Side-chain chemistry of a minibinder against a Lewinellaceae ABC transporter ATPase

A surface that mixes oily side chains with positive charges poses a double problem: a binder has to cover the nonpolar parts while leaving each charge access to water or a partner. This site on an ABC transporter ATPase from Lewinellaceae was such a surface, with methionine, leucine and tryptophan lying among arginines and lysines.

The target sequence, possibly one domain of the protein: MSSSLNQLVSESRIWIYGAERALTSEETTYIKTKLQEFVSNWVSHRRELKAAADILHNRFIVIAVDETQAEASGCSIDGSVHFLQGLGAEMGIDFFNRMRFSYRDAQGDIHTVSREEFKELYRSGKLENDSIVFDPLVKELGELRQIFERPLEDSWHSRMV

The starting minibinder, 63 residues long: MTEKEKIEKLFPEMDDMFKEMYKNIVKDYEERKAKADKNADEVFRKDLRLLKDVMDQMKLPFR

Folding the sequences together gives this model.
Amino acid sequence: MSSSLNQLVSESRIWIYGAERALTSEETTYIKTKLQEFVSNWVSHRRELKAAADILHNRFIVIAVDETQAEASGCSIDGSVHFLQGLGAEMGIDFFNRMRFSYRDAQGDIHTVSREEFKELYRSGKLENDSIVFDPLVKELGELRQIFERPLEDSWHSRMV
Amino acid sequence: MTEKEKIEKLFPEMDDMFKEMYKNIVKDYEERKAKADKNADEVFRKDLRLLKDVMDQMKLPFR
Repeated sequence: MSSSLNQLVSESRIWIYGAERALTSEETTYIKTKLQEFVSNWVSHRRELKAAADILHNRFIVIAVDETQAEASGCSIDGSVHFLQGLGAEMGIDFFNRMRFSYRDAQGDIHTVSREEFKELYRSGKLENDSIVFDPLVKELGELRQIFERPLEDSWHSRMV
Repeated sequence: MTEKEKIEKLFPEMDDMFKEMYKNIVKDYEERKAKADKNADEVFRKDLRLLKDVMDQMKLPFR
């Protein structure tokens, strides 16, 4: 499914919710379907939001809104969280544990680990200053495109090790 | 109250991850001052703002 994210402006506001594990292709396809259904009906103050959503790397749900026409209200944002909580409960997946950290190993494969595992990987040298980490706290779509993956030394993760 | 003091008042309720980040930020600041790095104060201020932003993002409300 082509990401409709590429049709939104770089200033679009985003939210990223990481699964605690790699998802299967079947799980990913199901999530993409539910995300499209949610986004097509998503409103703020009875106005349609100019929004898009996708799941990246079989792991990261991204929801984006171009706020130039209608801004996401607190109630709209609450609606998206409620939707994801329900989807996660249905599938047995926790999208809301932000104390998990994702990185690429030397072969380029993505791993998601606890904070303690992340620190141990660094102490042992398996995670290095130039290792790629994922930053789910980026706030705009342009940042997703440019710095979602970045060297550990350039990320806030460097303050944890 | 300084940013440093504001963060330190939050320590009793902070997750250990944020406490460790703060300690690393202070350590870096002290090392820069010891080397007479003219950017030490600026880096420290930016690091404290970064820590606050990360803490706020990690606690995003919601249900």

All structures and binding outcomes here were computed by a model, not measured. Each variant was made from the parent sequence, meaning the best design up to that point, and its mutations were carried forward only if predicted binding improved. Mutations always refer to the binder, which met the target with two helices.

Benchmarked against the parent sequence, the M21Q+L50F variant ranked lower for predicted binding. Met21, in the binder's first helix, had rested against target Arg159 and Met160, while Leu50, in the second, had touched target Trp156. The variant could not be placed on the target with confidence. A polar amide at position 21 or a bulky ring at 50 may have disturbed this patch, but their effects could not be separated.

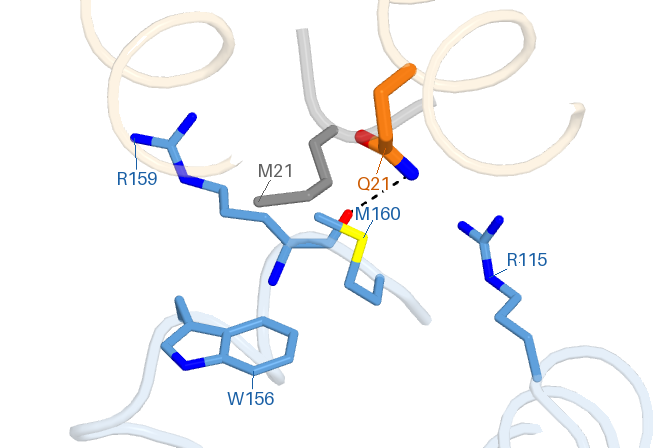
M21Q is shown near target Arg115, Trp156, Arg159 and Met160, with the old side chain in gray, the new one in orange and target residues in blue. These views use one predicted model apiece and draw its polar contacts as dashes; the discussion ignores those that don't recur across predictions.

The binder was changed by N24D, and predicted binding was impaired. Asn24, in the first helix, had hydrogen-bonded to the backbone of target Arg159 and Val161, and no reliable complex emerged with aspartate. The two side chains are nearly the same shape, but aspartate is charged and cannot donate a hydrogen bond, which may have made it a poor partner for backbone carbonyls.

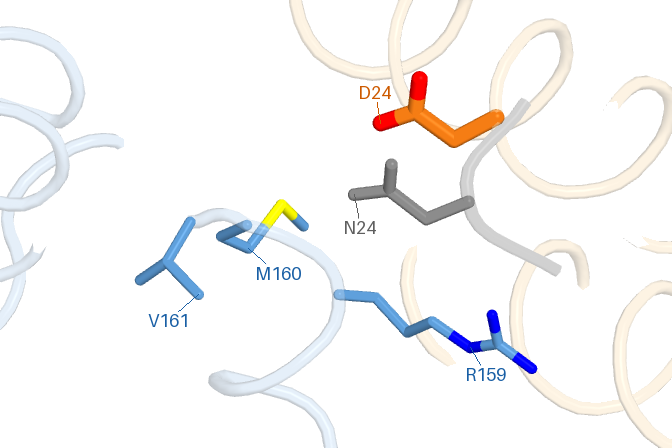
N24D is shown beside target Arg159, Met160 and Val161.

In the V54E variant, modelled recognition of the target was poorer. Val54, in the second helix, had sat against target Leu137 and Trp156. The variant's placement was uncertain, but a carboxylate is costly to strip of water, and these hydrophobic neighbours probably offered little in return.

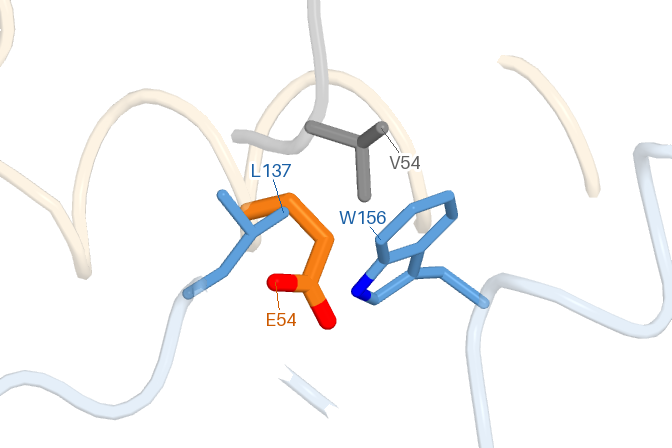
V54E is shown with target Leu137 and Trp156.

Here E20N+M58R lowered predicted binding. Binder Glu20 had formed salt bridges with target Arg115 and Lys119, and binder Met58 had lain against target Arg98, Leu137 and Trp156. The new contacts could not be assigned. Removing a negative charge and adding a positive one could each have been unfavorable near these basic residues, so neither mutation could be singled out.

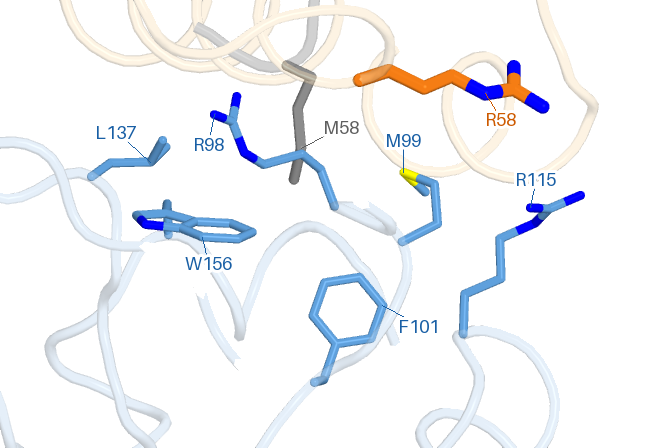
M58R is shown among target Arg98, Met99, Phe101, Arg115, Leu137 and Trp156.

When M17E+R63L was introduced, binding was predicted to weaken. Met17, in the first helix, had nestled among target Met99, Phe101, Arg115 and Met160, whereas the binder's terminal Arg63 had no lasting contact. No dependable structure resulted. Placing a charge in largely nonpolar surroundings at position 17 seemed the likelier cause, although it was not tested alone.

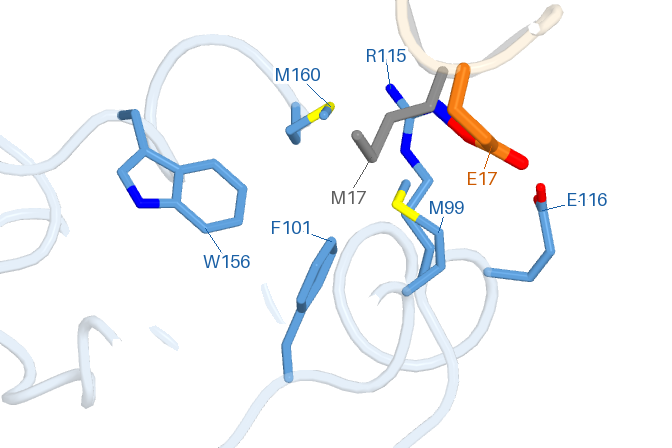
M17E is shown among target Met99, Phe101, Arg115 and Met160.

Compared with the parent sequence, the V54F variant ranked higher for predicted binding. Phenylalanine touched the same target residues as valine, Leu137 and Trp156, and its broad ring may have covered them more fully. Elsewhere, binder Lys6 gained a salt bridge to target Asp94, and binder Leu10 reached target Asn97 and Met99. Some contacts disappeared, including those of binder Asp15 with target Met99 and binder Leu50 with target Trp156, so the effect was not purely local. This variant became the parent sequence.

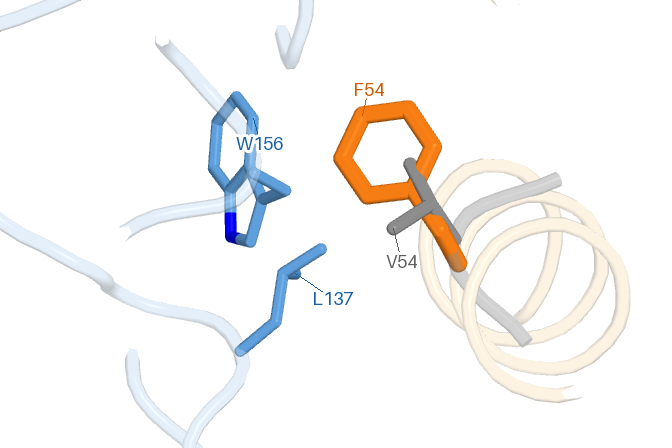
V54F is shown with target Leu137 and Trp156.

The binder was changed by F54Y, and what followed was a large impairment of predicted binding. Tyrosine added only a hydroxyl to the ring that had lain against target Leu137 and Trp156, yet the binder no longer had a well-defined position. As with glutamate here, a polar group may have been denied water without finding a partner.

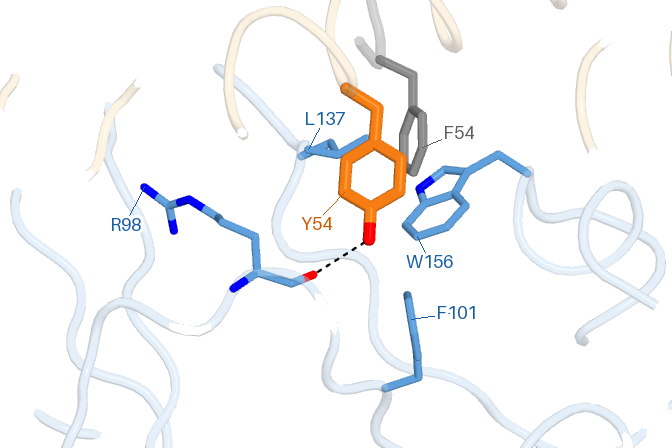
F54Y is shown near target Arg98, Phe101, Leu137 and Trp156.

In the M17L variant, predicted recognition of the target was better. Leucine kept methionine's contacts with target Met99 and Arg115 but lost those with Phe101 and Met160, while binder Leu50 regained target Trp156. The contacts alone did not explain the gain. Leucine, also nonpolar but less flexible, may have given up less freedom on binding. M17L joined V54F in the parent sequence.

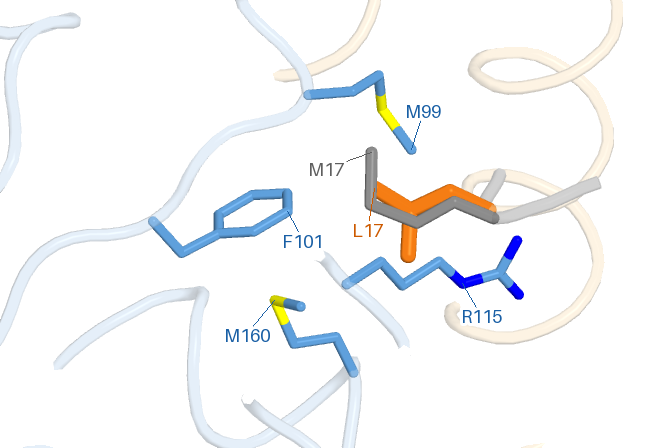
M17L is shown among target Met99, Phe101, Arg115 and Met160.

Here M21Y sharply lowered predicted binding. Methionine had touched target Arg159 and Met160, whereas tyrosine met Trp156 and Arg159, and the binder shifted. Its Asp15 and Leu17 found new contacts with target Arg98, but its Leu10, Glu13 and Met14 all left target Met99. Accommodating the rigid ring apparently drew the first helix away from that loop residue.

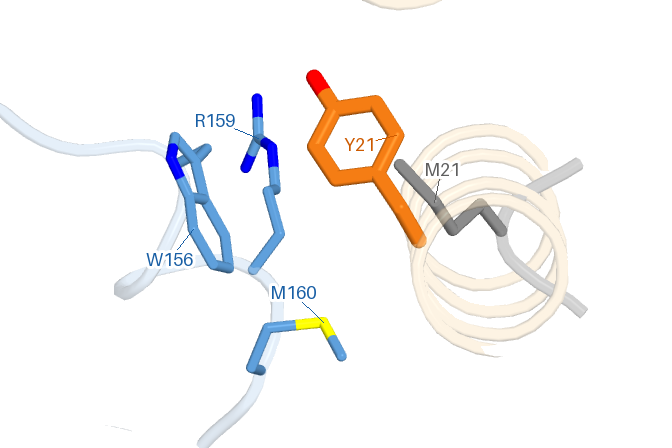
M21Y is shown with target Trp156, Arg159 and Met160, with the old binder overlaid on the new pose.

With M21L+R63W introduced, binding was expected to weaken greatly. Binder Leu21 kept target Met160 but exchanged Arg159 for Trp156, and position 63 still had no steady partner. The binder again shifted and lost the same contacts with target Met99. That resemblance suggested that position 21 was best served by methionine's slender, unbranched chain, though a contribution from R63W could not be excluded.

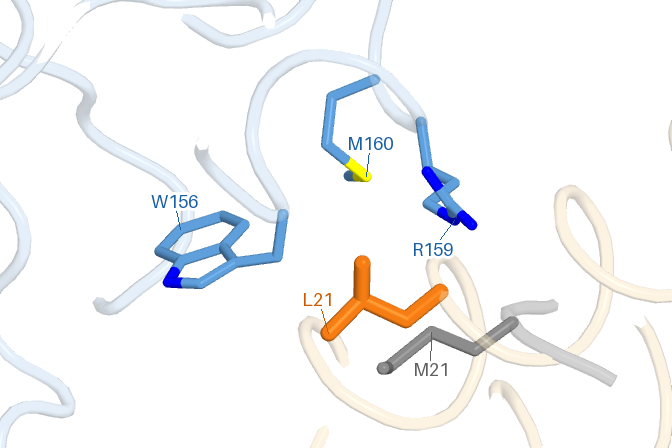
M21L is shown with target Trp156, Arg159 and Met160, with the old binder overlaid on the new pose.

Against the parent sequence, the E3N+D47W variant ranked far lower for predicted binding. Binder Glu3 had only grazed target Gln85, but Asp47, in the second helix, had formed a salt bridge with target Arg159. The variant's arrangement was unresolved. Replacing that charge pair with a bulky indole was the more plausible cause, although both mutations removed a negative charge.

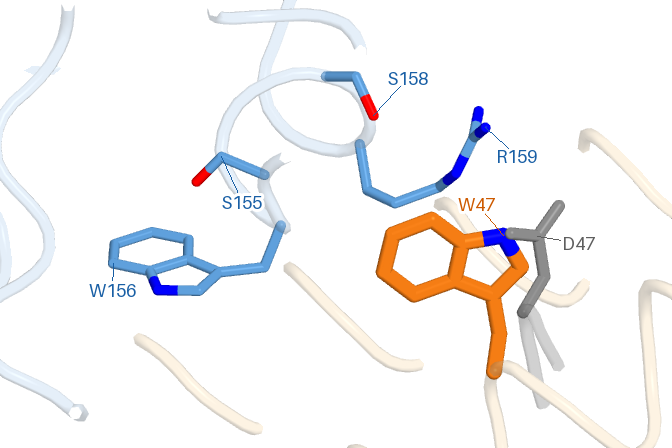
D47W is shown near target Ser155, Trp156, Ser158 and Arg159.

The binder was changed by D53Y+Q57E, and predicted binding was severely impaired. In the second helix, Asp53 had paired with target Lys139, while Gln57 had lain against target Leu137 and Lys139 and made a backbone hydrogen bond with Arg98. No trustworthy complex was obtained. Tyrosine could not retain the salt bridge, and glutamate may have brought charge too near the target's leucine; either could have mattered.

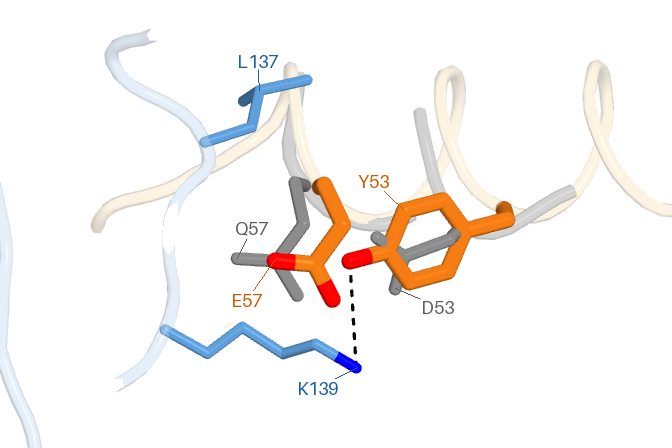
D53Y+Q57E is shown beside target Leu137 and Lys139.

In the E13W variant, computed recognition of the target was far poorer. Glu13, in the first helix, had leaned on target Met99, and with tryptophan the model found no convincing fit. An indole can be a good neighbour for methionine, but this one may have been too large or rigid for the position.

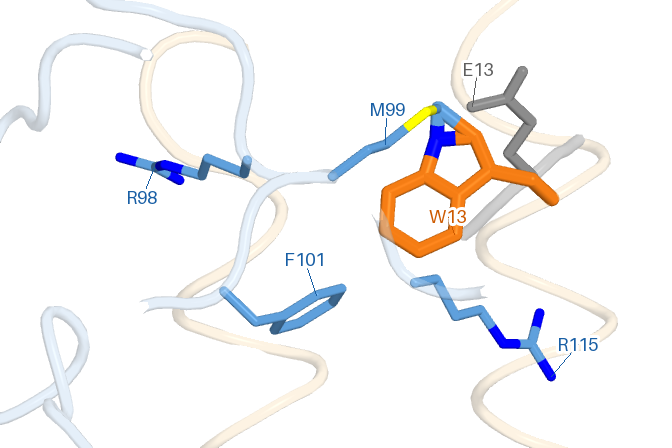
E13W is shown near target Arg98, Met99, Phe101 and Arg115.

Here E13I greatly lowered predicted binding. Isoleucine still touched target Met99, but binder Leu10, Gln57 and Met58 lost their respective contacts with target Met99, Lys139 and Leu137. Since two quite different hydrophobic replacements fared badly, glutamate's charge or flexibility may have mattered more than its one packing contact suggested.

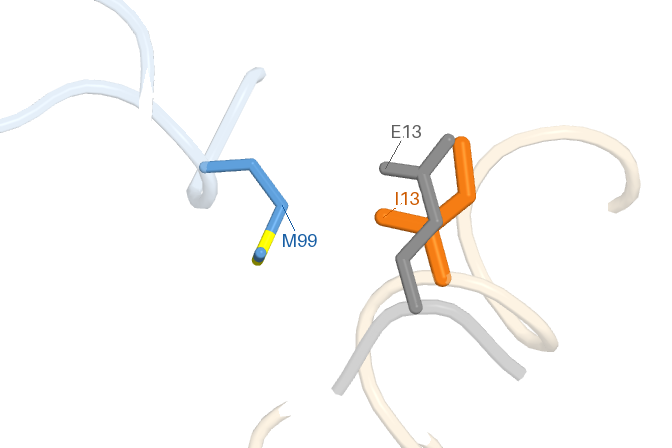
E13I is shown beside target Met99.

When M58F was introduced, binding was predicted to become much weaker. Methionine, in the second helix, had contacted target Arg98 and Leu137. Phenylalanine kept Arg98 but traded Leu137 for Met99, and neighbouring binder Gln57 lost its backbone hydrogen bond with target Arg98. The ring preserved nonpolar character but probably could not follow the same contour as a flexible chain.

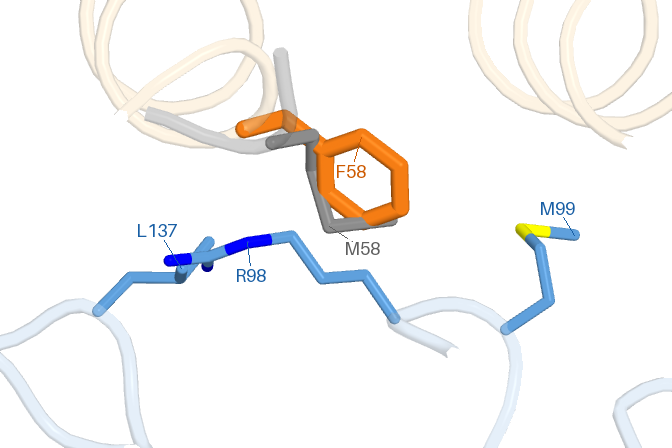
M58F is shown with target Arg98, Met99 and Leu137.

Benchmarked against the parent sequence, the F54V+L60R variant ranked higher for predicted binding. The restored valine still touched target Leu137 and Trp156. Leu60, late in the second helix, had lacked a steady contact, but arginine reached a target strand, hydrogen-bonding to the backbone of Ile14 and lying against Trp15. Binder Met14 and Met21 also gained contacts with target Arg98 and Trp156, respectively. Arginine's long chain and hydrogen-bonding tip may have outweighed its closeness to the like charge of target Arg13, although L60R was never tested alone. Both mutations were carried into the parent sequence.

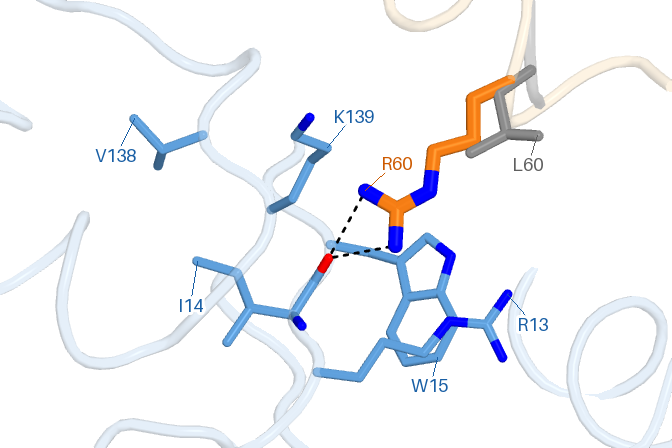
L60R is shown near target Arg13, Ile14, Trp15, Val138 and Lys139.

The binder was changed by F62A, with essentially no net effect on predicted binding. Phe62, at the end of the second helix, had rested on target Phe96 and Arg98, whereas alanine only brushed the nearby surface. Binder Glu3 and Ile7 gained contacts with target Arg98, while losses included the salt bridge from binder Asp16 to target Arg115. These changes may have balanced out. The parent sequence kept Phe62.

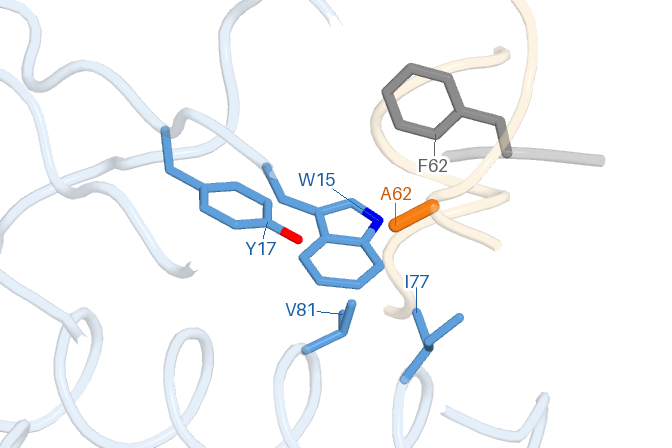
F62A is shown with target Trp15, Tyr17, Ile77 and Val81, with the old binder overlaid on the new pose.

In the P61M+R63Y variant, modelled recognition of the target was poorer. Binder Pro61 had touched target Tyr17, Phe96 and Arg98. Methionine lost Phe96, and adjacent binder Phe62 lost both its partners, while position 63 still only skimmed target Asp78. Proline's constrained backbone may have organized this end of the binder, but the paired mutations left that uncertain.

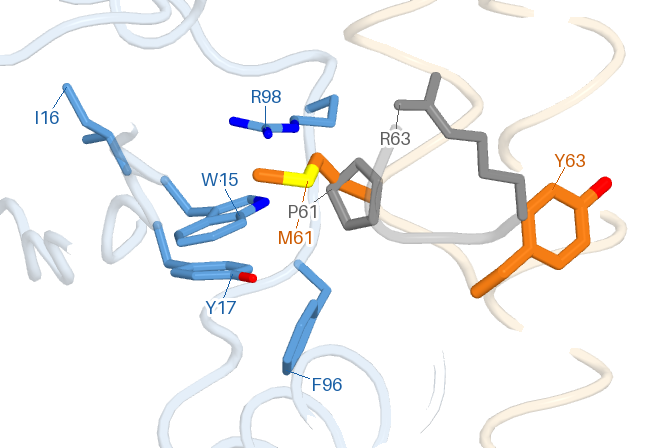
P61M+R63Y is shown near target Trp15, Ile16, Tyr17, Phe96 and Arg98.

Here I25Q+F62Y lowered predicted binding by a wide margin. Gln25, in the first helix, touched target Arg159 as isoleucine had. Binder Tyr62 left target Arg98 but stayed on Phe96 and hydrogen-bonded to its backbone, while binder Glu3 lost a hydrogen bond to target Gln85. These modest changes did not explain so large a decline or reveal which mutation caused it.

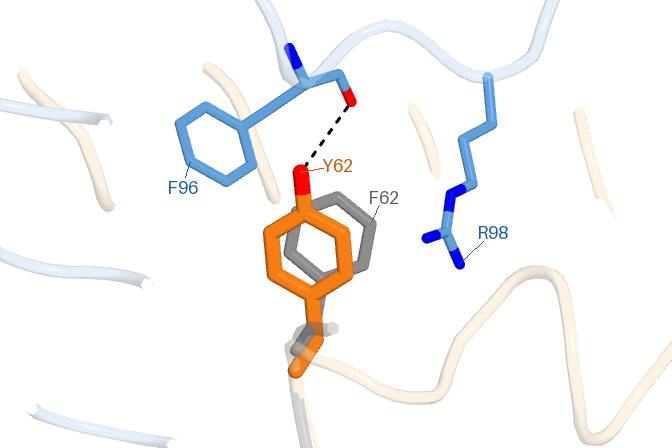
F62Y is shown beside target Phe96 and Arg98.

The best design overall was the parent sequence produced by F54V+L60R: MTEKEKIEKLFPEMDDLFKEMYKNIVKDYEERKAKADKNADEVFRKDLRLLKDVMDQMKRPFR

It differed from the start only by M17L+L60R, since position 54 had returned to valine. It ranked far above the start for predicted binding, and its interface was modelled with confidence.

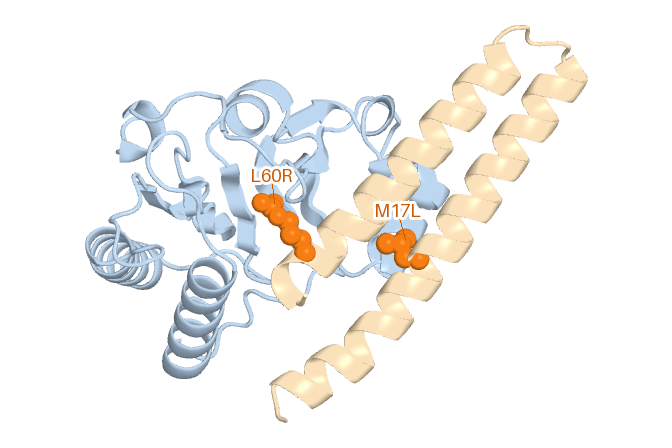
The whole final complex is shown with the target in pale blue, the binder in pale orange and the side chains that differ from the start as orange spheres.

Taken together, the predictions favored a nonpolar centre of closely fitted shapes. Binder Leu10, Met14 and Leu17 covered target Met99, binder Met21 met target Trp156, Arg159 and Met160, and binder Leu50, Val54 and Met58 lined the patch formed by target Leu137 and Trp156. Leucine was preferred at 17 and flexible methionine at 21 and 58, while position 54 accepted valine or phenylalanine.

Around that centre, the favored design paired acids with the target's bases: binder Asp16 and Glu20 with target Arg115, Glu20 also with Lys119, Asp47 with Arg159, and Asp53 with Lys139, although no single mutation isolated these pairs. It retained binder Glu13 and Pro61 and made backbone hydrogen bonds through Asn24, Gln57 and Arg60. The ring at binder position 62 appeared dispensable.

The predictions argued against polar groups at binder position 54 and probably 17, aromatic rings at 21 and 58, hydrophobic replacements for Glu13, and an acid in place of Asn24. On this target they favored nonpolar side chains that fitted without displacing their neighbours, bordered by acids and hydrogen-bonding groups.